The binder covered a largely helical face of its target, an ArsR/SmtB family metalloregulator transcription factor from Lactococcus. Leucine, isoleucine and methionine side chains made much of this surface hydrophobic, with charged and polar residues around them and a stretch of strand and loop to one side.

Target sequence: MDLKTQFSDLTGFLQALGNTNRQDIIMALLDNLSCEGLRVEEIAHKINLSRPATSHHLKVLKSVNMVDFKREGTKNHYYLTHNTENIKRLKDLLDNTLEIMEEKS

The starting design was an 85-residue minibinder that met the target with two helices: GIEDMTPEQKRARREEVAPMIKRNFKALRRAKRRLMKARRRYLAAVGSSSNTRGPFRAYLRALMRHALILKMILFLLEEYYRLMQ

A model of the two together, with the target as the first chain:
């Protein structure tokens, strides 16, 4: 993976976490202790958003490895993934950014 | 460490961490609003050619506060994800 792709992935991850609807999705999945996950309809109901808009946000979260899904019958069940790679990378970026800001303050 | 925890211990810790994540997402939203306000004030000072040092320092402090909250969320999310395994 080249350097440009690495920076692009981190920008996308930061933008994915910054959206309030996607934060609400993450929080809804945190409240669901079932390992089976939630269907799009269930998430949409919990966050009071349309199914198409919820599906769009879930695709964004999946593209940055925050969620994944498992097909059960004809429906996808979304759950929080255990992939921490982007989380670790963004933590490192924030540490560097905070050091720079402390030097300028 | 986490690898030594029983499934019941992992579940209990996830239940402790989840509300911490939710509180920090709410704090992040408040910090974001304060950041945007500080940014507007700084840009207005630049545009009017007035003293920008104070507004810049306020903007930088708001940016650092927002970044620290985001870092806490990421730390808690990493722990939560590891407890799912």
């Amino acid at each position: 993976m080249d350097l440009k792709t690495q920076f692009s992935d981190l920008t996308g991850f930061l933008q994915a976490l910054g959206n309030t609807n996607r934060q609400d999705i993450i929080m809804a999945l945190l409240d669901n202790l079932s390992c089976e996950g939630l269907r799009v309809e269930e998430i949409a109901h919990k966050i009071n958003l349309s199914r198409p808009a919820t599906s769009h946000h879930l695709k964004v979260l999946k593209s940055v490895n925050m969620v994944d899904f498992k097909r059960e019958g004809t429906k996808n069940h979304y759950y929080l993934t255990h992939n921490t790679e982007n989380i670790k990378r963004l933590k490192d970026l924030l540490d560097n950014t905070l050091e720079i800001m402390e030097e300028k303050s | 460490g986490i690898e030594d925890m029983t499934p019941e211990q992992k579940r209990a810790r996830r239940e402790e961490v989840a509300p911490m994540i939710k509180r920090n997402f709410k704090a992040l939203r408040r910090a974001k609003r304060r950041l945007m306000k500080a940014r507007r004030r700084y840009l207005a000072a630049v545009g009017s050619s007035s003293n920008t040092r104070g507004p810049f320092r306020a903007y930088l402090r708001a940016l650092m506060r927002h970044a620290l909250i985001l870092k806490m969320i990421l730390f808690l999310l990493e722990e939560y994800y590891r407890l799912m395994q």

Every structure and outcome described here came from computed predictions of the interface, and none was measured. Each trial altered the baseline, meaning the best design up to that point, and was compared with it.

## Trial 1: Position 29

The first swap took arginine 29 to serine in the binder's first helix. Arg29 had hydrogen-bonded to target Gln23 and the backbone of Thr20, and formed a salt bridge with Asp24. Predicted binding was sharply reduced, and the variant could not be placed reliably on the target. Serine was probably too short to sustain that polar network, and it lacked the positive charge.

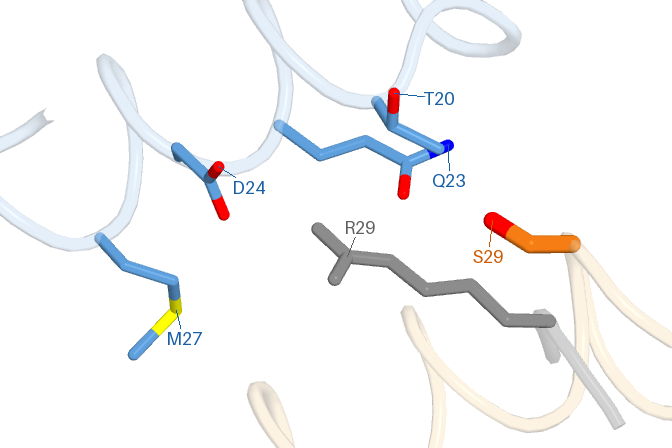
Arginine 29 to serine, with the old side chain in gray, the new one in orange, and target Thr20, Gln23, Asp24 and Met27 in blue. Here and below, any dashes link polar atoms that lie close in one sampled model; some don't hold up in repeat predictions, and the text doesn't count them.

## Trial 2: Positions 22, 29 and 81

This trial combined lysine 22 to methionine, arginine 29 to valine and tyrosine 81 to glutamine. Near the network of binder Arg29, Lys22 had touched target Met27 and paired with Asp31. In the second helix, Tyr81 had lain against target Met66, Ile87 and the stretch from Leu80 to Thr84. The combination was computed to be strongly unfavorable, with no dependable bound structure. Lost salt bridges may have contributed, but no single swap could be blamed.

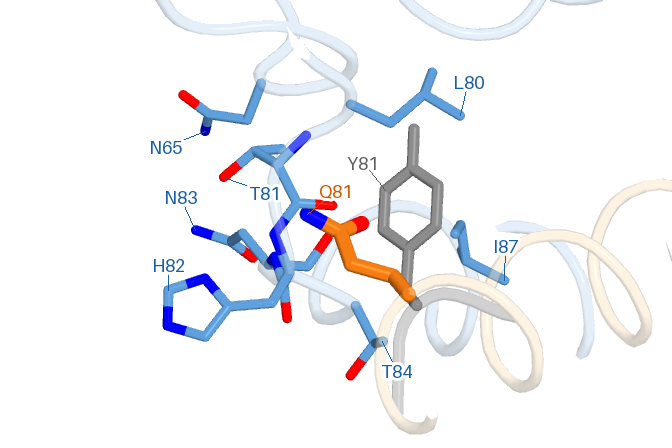
Tyrosine 81 to glutamine, overlaid on the baseline pose, near target Leu80, Thr81, His82, Thr84 and Ile87.

## Trial 3: Position 26

Swapping lysine 26 to tyrosine altered a first-helix residue that had no persistent contact with the target. Predicted binding was improved, and the variant became the baseline. Tyr26 rested against target Met27, while binder Glu78 gained a contact with target Ile87. Aromatic rings pack well against methionine, which plausibly explained the gain.

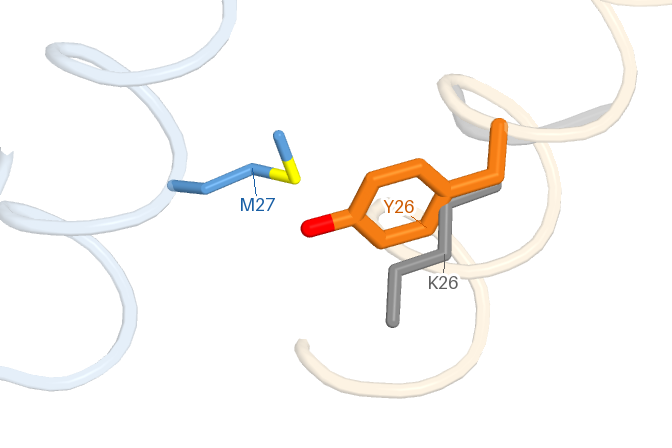
Lysine 26 to tyrosine, beside target Met27.

## Trial 4: Position 78

Next came glutamate 78 to tyrosine in the second helix. Glu78 had touched target Thr84, Ile87 and Lys88 and formed a salt bridge with Lys91. The swap was computed to be highly unfavorable, leaving the binder's placement uncertain. A bulky neutral ring was probably a poor substitute for a carboxylate beside these lysines.

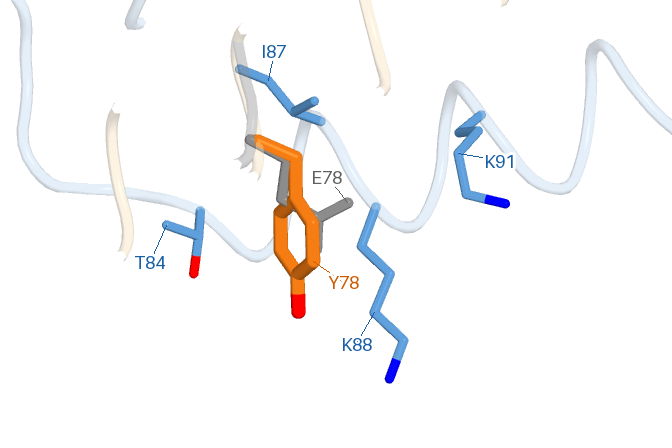
Glutamate 78 to tyrosine, with target Thr84, Ile87, Lys88 and Lys91.

## Trial 5: Position 25

The swap of phenylalanine 25 to histidine replaced a first-helix ring nestled against target Gln23, Ile26 and Met27. Predicted binding was greatly reduced, and no trustworthy complex emerged. Although also aromatic, histidine is smaller and more polar, and likely suited this mostly hydrophobic patch less well.

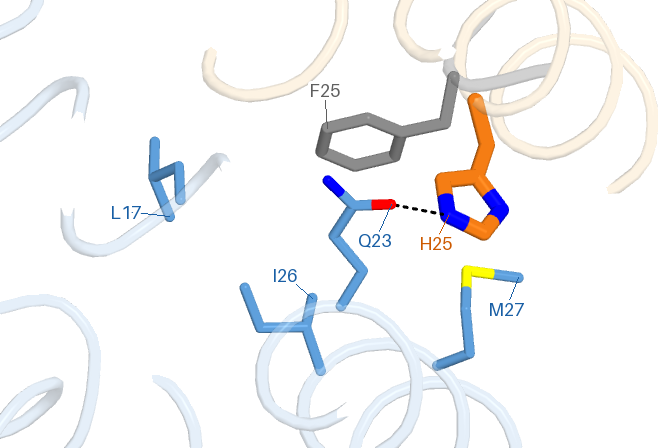
Phenylalanine 25 to histidine, among target Leu17, Gln23, Ile26 and Met27.

## Trial 6: Position 70

Changing leucine 70 to alanine shortened a second-helix side chain that had leaned on target Leu94. This was computed to be unfavorable. Ala70 only grazed that leucine, and farther along the helix, binder Tyr80 and Met84 lost contact with target Leu80, as did binder Tyr81 its packing against target Met66. The missing bulk may have changed how the helix sat.

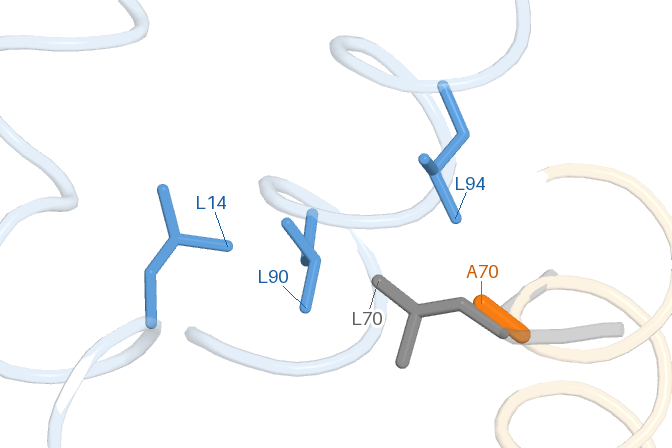
Leucine 70 to alanine, near target Leu14, Leu90 and Leu94.

## Trial 7: Position 81

Here the swap was tyrosine 81 to serine. The tyrosine had hydrogen-bonded to the backbone of target Met66 and touched Leu80, Thr81, His82, Thr84 and Ile87. Predicted binding was improved, so Ser81 joined Tyr26 in the baseline.

Ser81 hydrogen-bonded to the backbone of target Thr81. Binder Met84 now touched target His82, binder Gln85 bonded to that histidine's backbone, and binder Leu70 reached target Leu14. Removing the large ring may have let the helix settle better, a reminder that a residue with extensive contacts need not be the best fit.

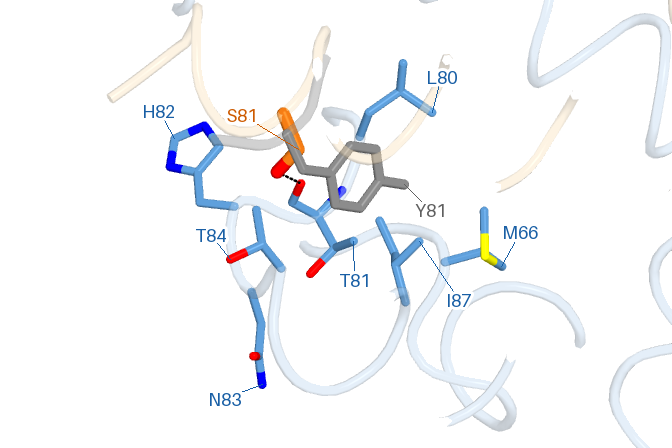
Tyrosine 81 to serine, with target Met66, Leu80, Thr81, His82, Thr84 and Ile87.

## Trial 8: Positions 15, 67 and 68

Three swaps came together: glutamate 15 to isoleucine, alanine 67 to isoleucine and leucine 68 to arginine. Glu15 had touched target Leu33 from the first helix, and the other two had met target Leu98 from the second. Predicted binding was essentially unchanged, and the baseline stood. Ile15 kept the old contact, Ile67 spread across target Leu94, Leu98 and Met101, and Arg68 added a salt bridge to target Glu102. The added contacts brought no evident net benefit.

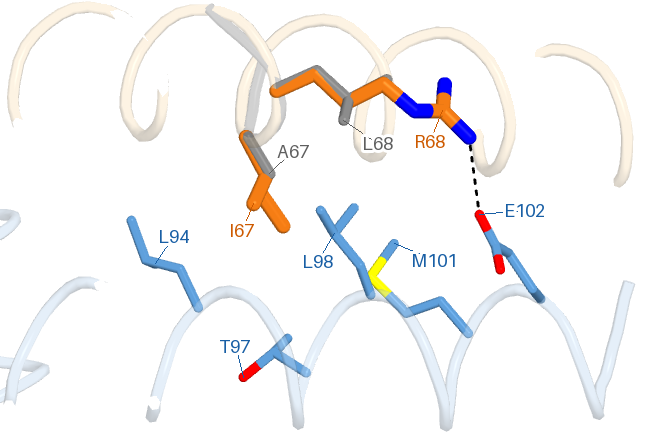
Alanine 67 to isoleucine and leucine 68 to arginine, facing target Leu94, Leu98, Met101 and Glu102.

## Trial 9: Position 68

The swap of leucine 68 to arginine was then made alone, at the residue beside target Leu98. It was computed to be about neutral and was not kept. Arg68 retained that contact and again paired with target Glu102. The cost of desolvating the charges and ordering a flexible side chain may have offset the salt bridge.

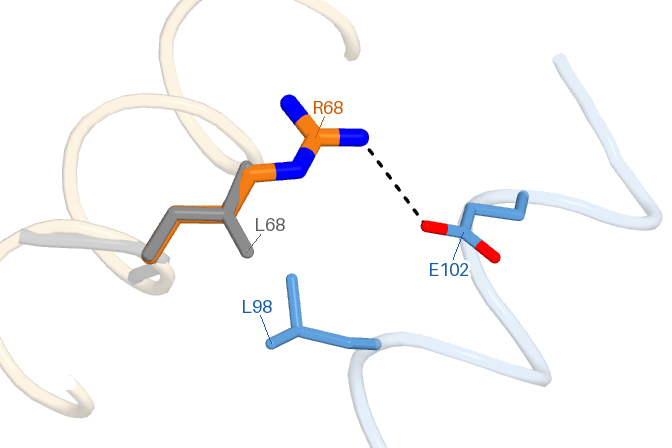
Leucine 68 to arginine, beside target Leu98 and Glu102.

## Trial 10: Position 75

This trial took phenylalanine 75 to isoleucine, where the second helix had just brushed target Lys91. With predicted binding effectively unchanged, the baseline remained. Ile75 made equally faint contact, suggesting that neither side chain contributed much to the interface.

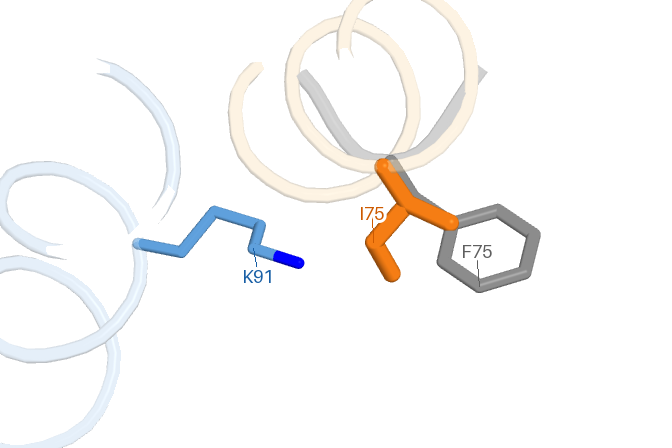
Phenylalanine 75 to isoleucine, near target Lys91.

## Trial 11: Positions 67, 68 and 84

The swaps were alanine 67 to aspartate, leucine 68 to methionine and methionine 84 to phenylalanine. The first two residues had touched target Leu98, and Met84 had touched target Cys35 and His82. The set was computed to be roughly neutral and was dropped. Met68 and Phe84 preserved the old contacts, while Asp67 lay against target Leu94, Leu98 and Met101. The contacts did not explain why a charge was tolerated among these hydrophobic neighbors.

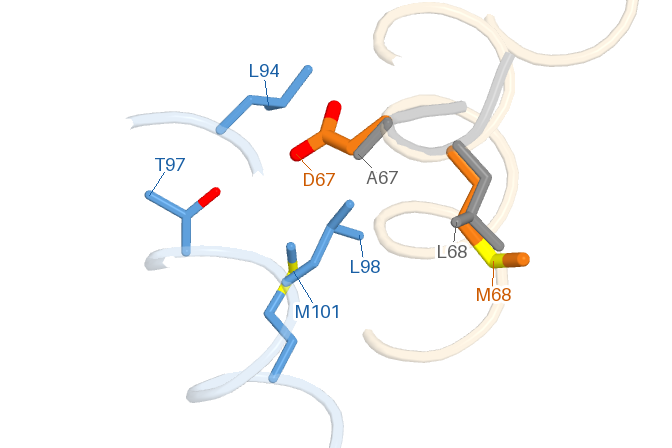
Alanine 67 to aspartate and leucine 68 to methionine, with target Leu94, Thr97, Leu98 and Met101.

## Trial 12: Position 64

Swapping methionine 64 to isoleucine altered a second-helix residue lying against target Met101 and Glu102. Predicted binding was about unchanged, and the baseline kept Met64. Ile64 met the same partners, so a branched hydrophobic side chain apparently served as well as a flexible one.

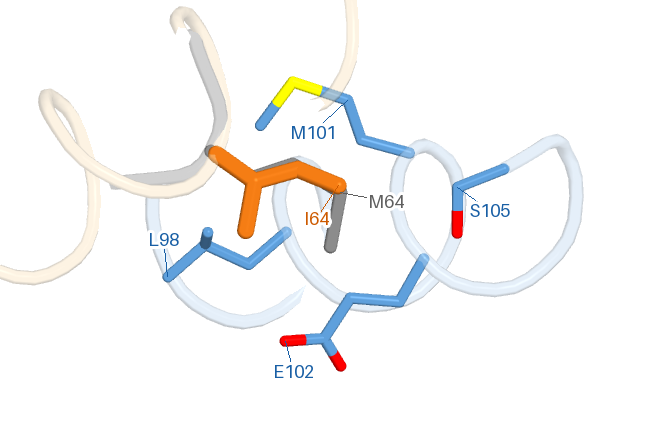
Methionine 64 to isoleucine, near target Leu98, Met101, Glu102 and Ser105.

## Trial 13: Position 74

The next swap was leucine 74 to histidine. From the second helix, Leu74 had reached target Phe13, Ile87, Leu90 and Lys91. The change was computed to be very unfavorable, and no reliable binding arrangement was found. Burying a polar ring among mostly hydrophobic side chains was the likely penalty.

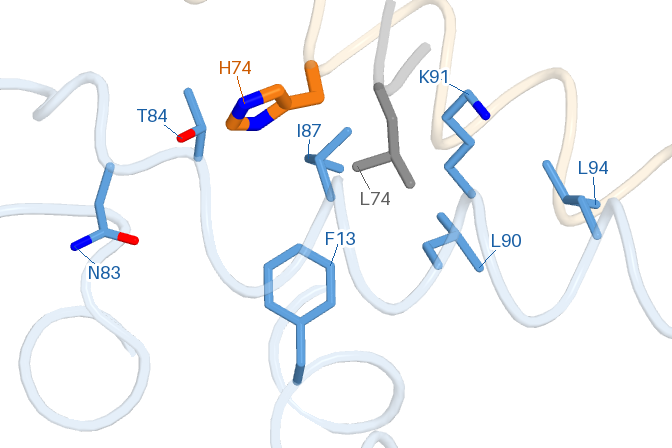
Leucine 74 to histidine, among target Phe13, Ile87, Leu90, Lys91 and Leu94.

## Trial 14: Positions 14, 25 and 78

This trial joined arginine 14 to isoleucine, phenylalanine 25 to serine and glutamate 78 to tryptophan. Arg14 had hydrogen-bonded to the backbone of target Leu33, Phe25 had covered target Leu17, Gln23, Ile26 and Met27, and Glu78 had paired with target Lys91. Predicted binding was severely reduced, with the complex too uncertain to interpret. Earlier single swaps made positions 25 and 78 plausible causes, although the effects could not be separated.

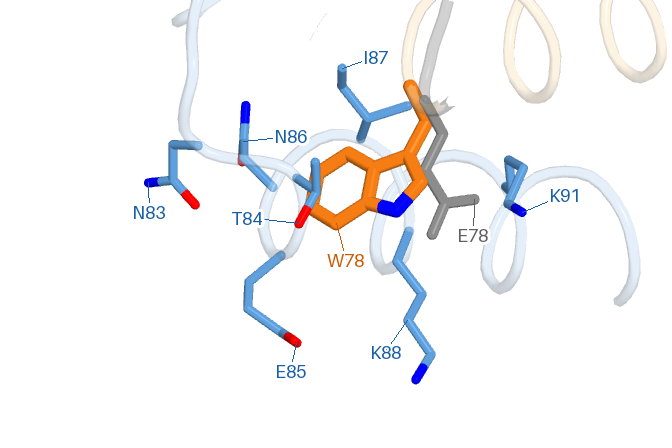
Glutamate 78 to tryptophan, overlaid on the baseline pose, near target Thr84, Ile87, Lys88 and Lys91.

## Trial 15: Position 28

Changing leucine 28 to serine affected a first-helix residue in glancing contact with target Gln23. Predicted binding was reduced. Ser28 still skimmed that glutamine, but binder Leu70 lost its contact with target Leu94. The local contacts offered no explanation, though Leu28 may have helped brace the binder's helices against each other.

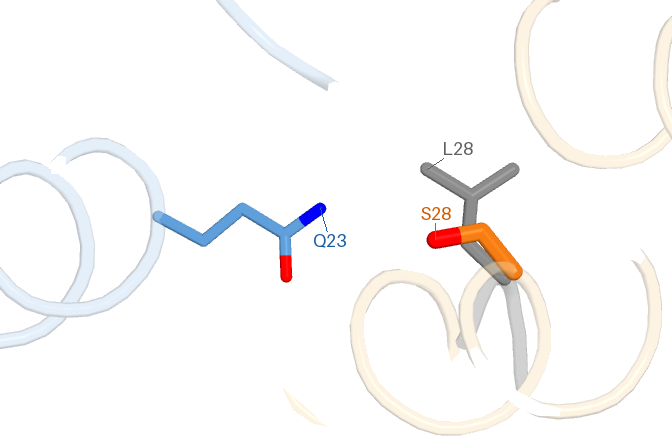
Leucine 28 to serine, beside target Gln23.

## Trial 16: Position 64

The swap of methionine 64 to histidine returned to the residue beside target Met101 and Glu102. It was computed to be about neutral and was not carried forward. His64 kept both partners, reached target Leu98 and hydrogen-bonded to Glu102. Meanwhile binder Leu60 lost contact with target Met101 and Ser105, so gains and losses may have canceled.

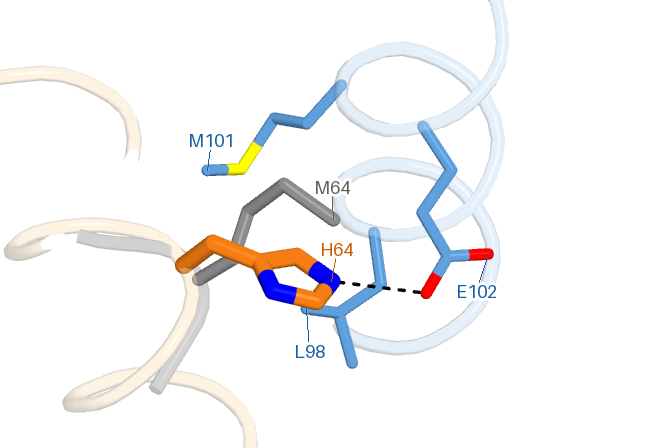
Methionine 64 to histidine, with target Leu98, Met101 and Glu102.

## Trial 17: Positions 63, 75 and 81

The second helix received three swaps: leucine 63 to alanine, phenylalanine 75 to isoleucine and serine 81 to isoleucine. Leu63 had rested on target Met101, Phe75 had brushed target Lys91, and Ser81 had bonded to the backbone of target Thr81. The combination was computed to be favorable, and all three entered the baseline.

Ile81 fitted against target Thr81, His82 and Thr84, while Ala63 and Ile75 made only faint contact. Elsewhere, binder Met64 gained target Leu98, and contacts with target Phe13 and Leu14 were lost. Since the swap at 75 had been neutral alone, packing by Ile81 was a plausible source of the gain, but no variant isolated it.

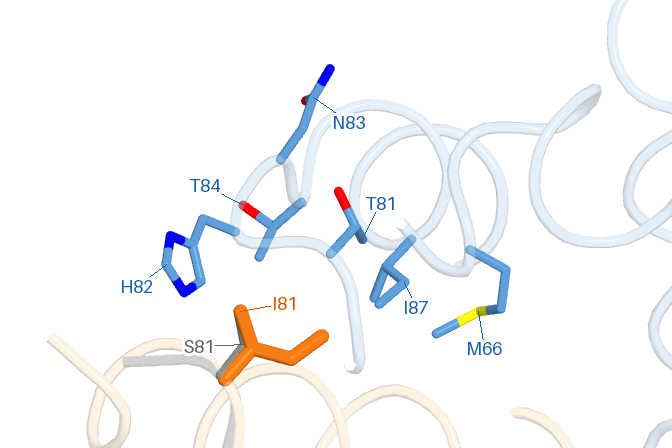
Serine 81 to isoleucine, near target Met66, Thr81, His82, Thr84 and Ile87.

## Trial 18: Positions 70, 74 and 80

This trial combined leucine 70 to isoleucine, leucine 74 to alanine and tyrosine 80 to phenylalanine. Leu70 had touched target Leu94, and Leu74 had met target Ile87, Leu90 and Lys91. Tyr80 had lain against target Leu30 and Leu80, hydrogen-bonding to the former's backbone. Predicted binding was nearly unchanged, so the baseline stood.

Ala74 kept only target Lys91, Ile70 added target Leu90, and Phe80 retained the packing without the hydrogen bond. Ile70 may have partly compensated for the smaller alanine. The result also suggested that histidine's earlier penalty at 74 came more from its polarity or shape than from the loss of leucine.

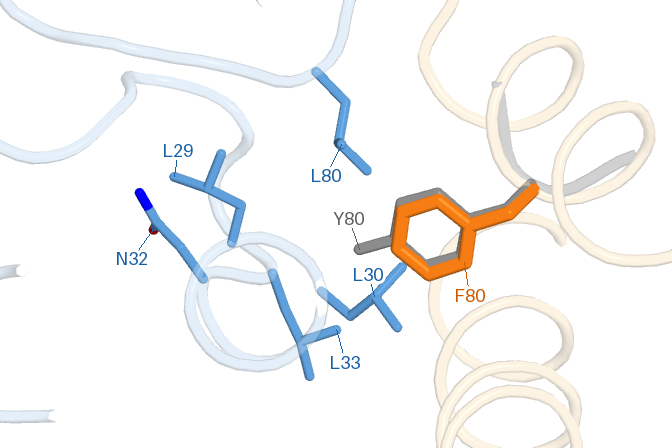
Tyrosine 80 to phenylalanine, with target Leu29, Leu30, Asn32, Leu33 and Leu80.

## What the predictions favored

The best design came from trial 17, with predicted binding greatly improved over the start. It carried lysine 26 to tyrosine, leucine 63 to alanine, phenylalanine 75 to isoleucine and, by way of serine, tyrosine 81 to isoleucine.

Final sequence: GIEDMTPEQKRARREEVAPMIKRNFYALRRAKRRLMKARRRYLAAVGSSSNTRGPFRAYLRAAMRHALILKMILILLEEYIRLMQ

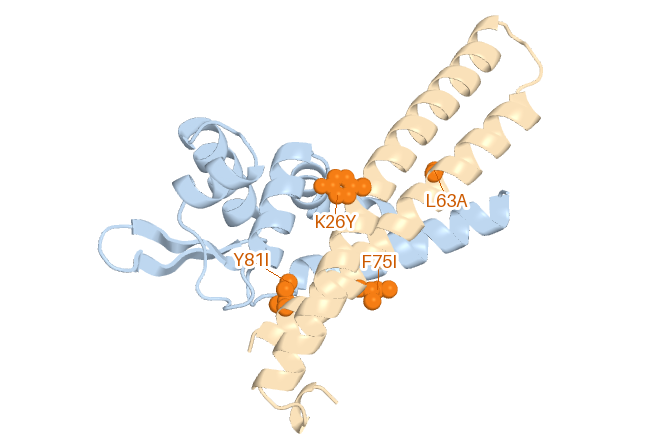
The whole final complex, with the target in pale blue, the binder in pale orange and the side chains that differ from the start as orange spheres.

On the binder's first helix, the predictions favored phenylalanine at 25 against target Ile26 and Met27, tyrosine at 26 against the same methionine, and arginine at 29 reaching target Thr20, Gln23 and Asp24. Leucine was preferred to serine at 28 despite little direct contact.

On the second helix, they favored a sizable aliphatic side chain at 70 against target Leu94, a nonpolar one at 74, and glutamate at 78 beside target Lys91. At 81, serine was preferred to tyrosine, and isoleucine featured in the best combination. Binder positions 64, 67, 68 and 75 tolerated the substitutions tried, and extra contacts there did not by themselves improve predicted binding. The predictions argued against polar replacements at 25, 28 or 74, short side chains at 29 or 70, and aromatic rings in place of the negative charge at 78.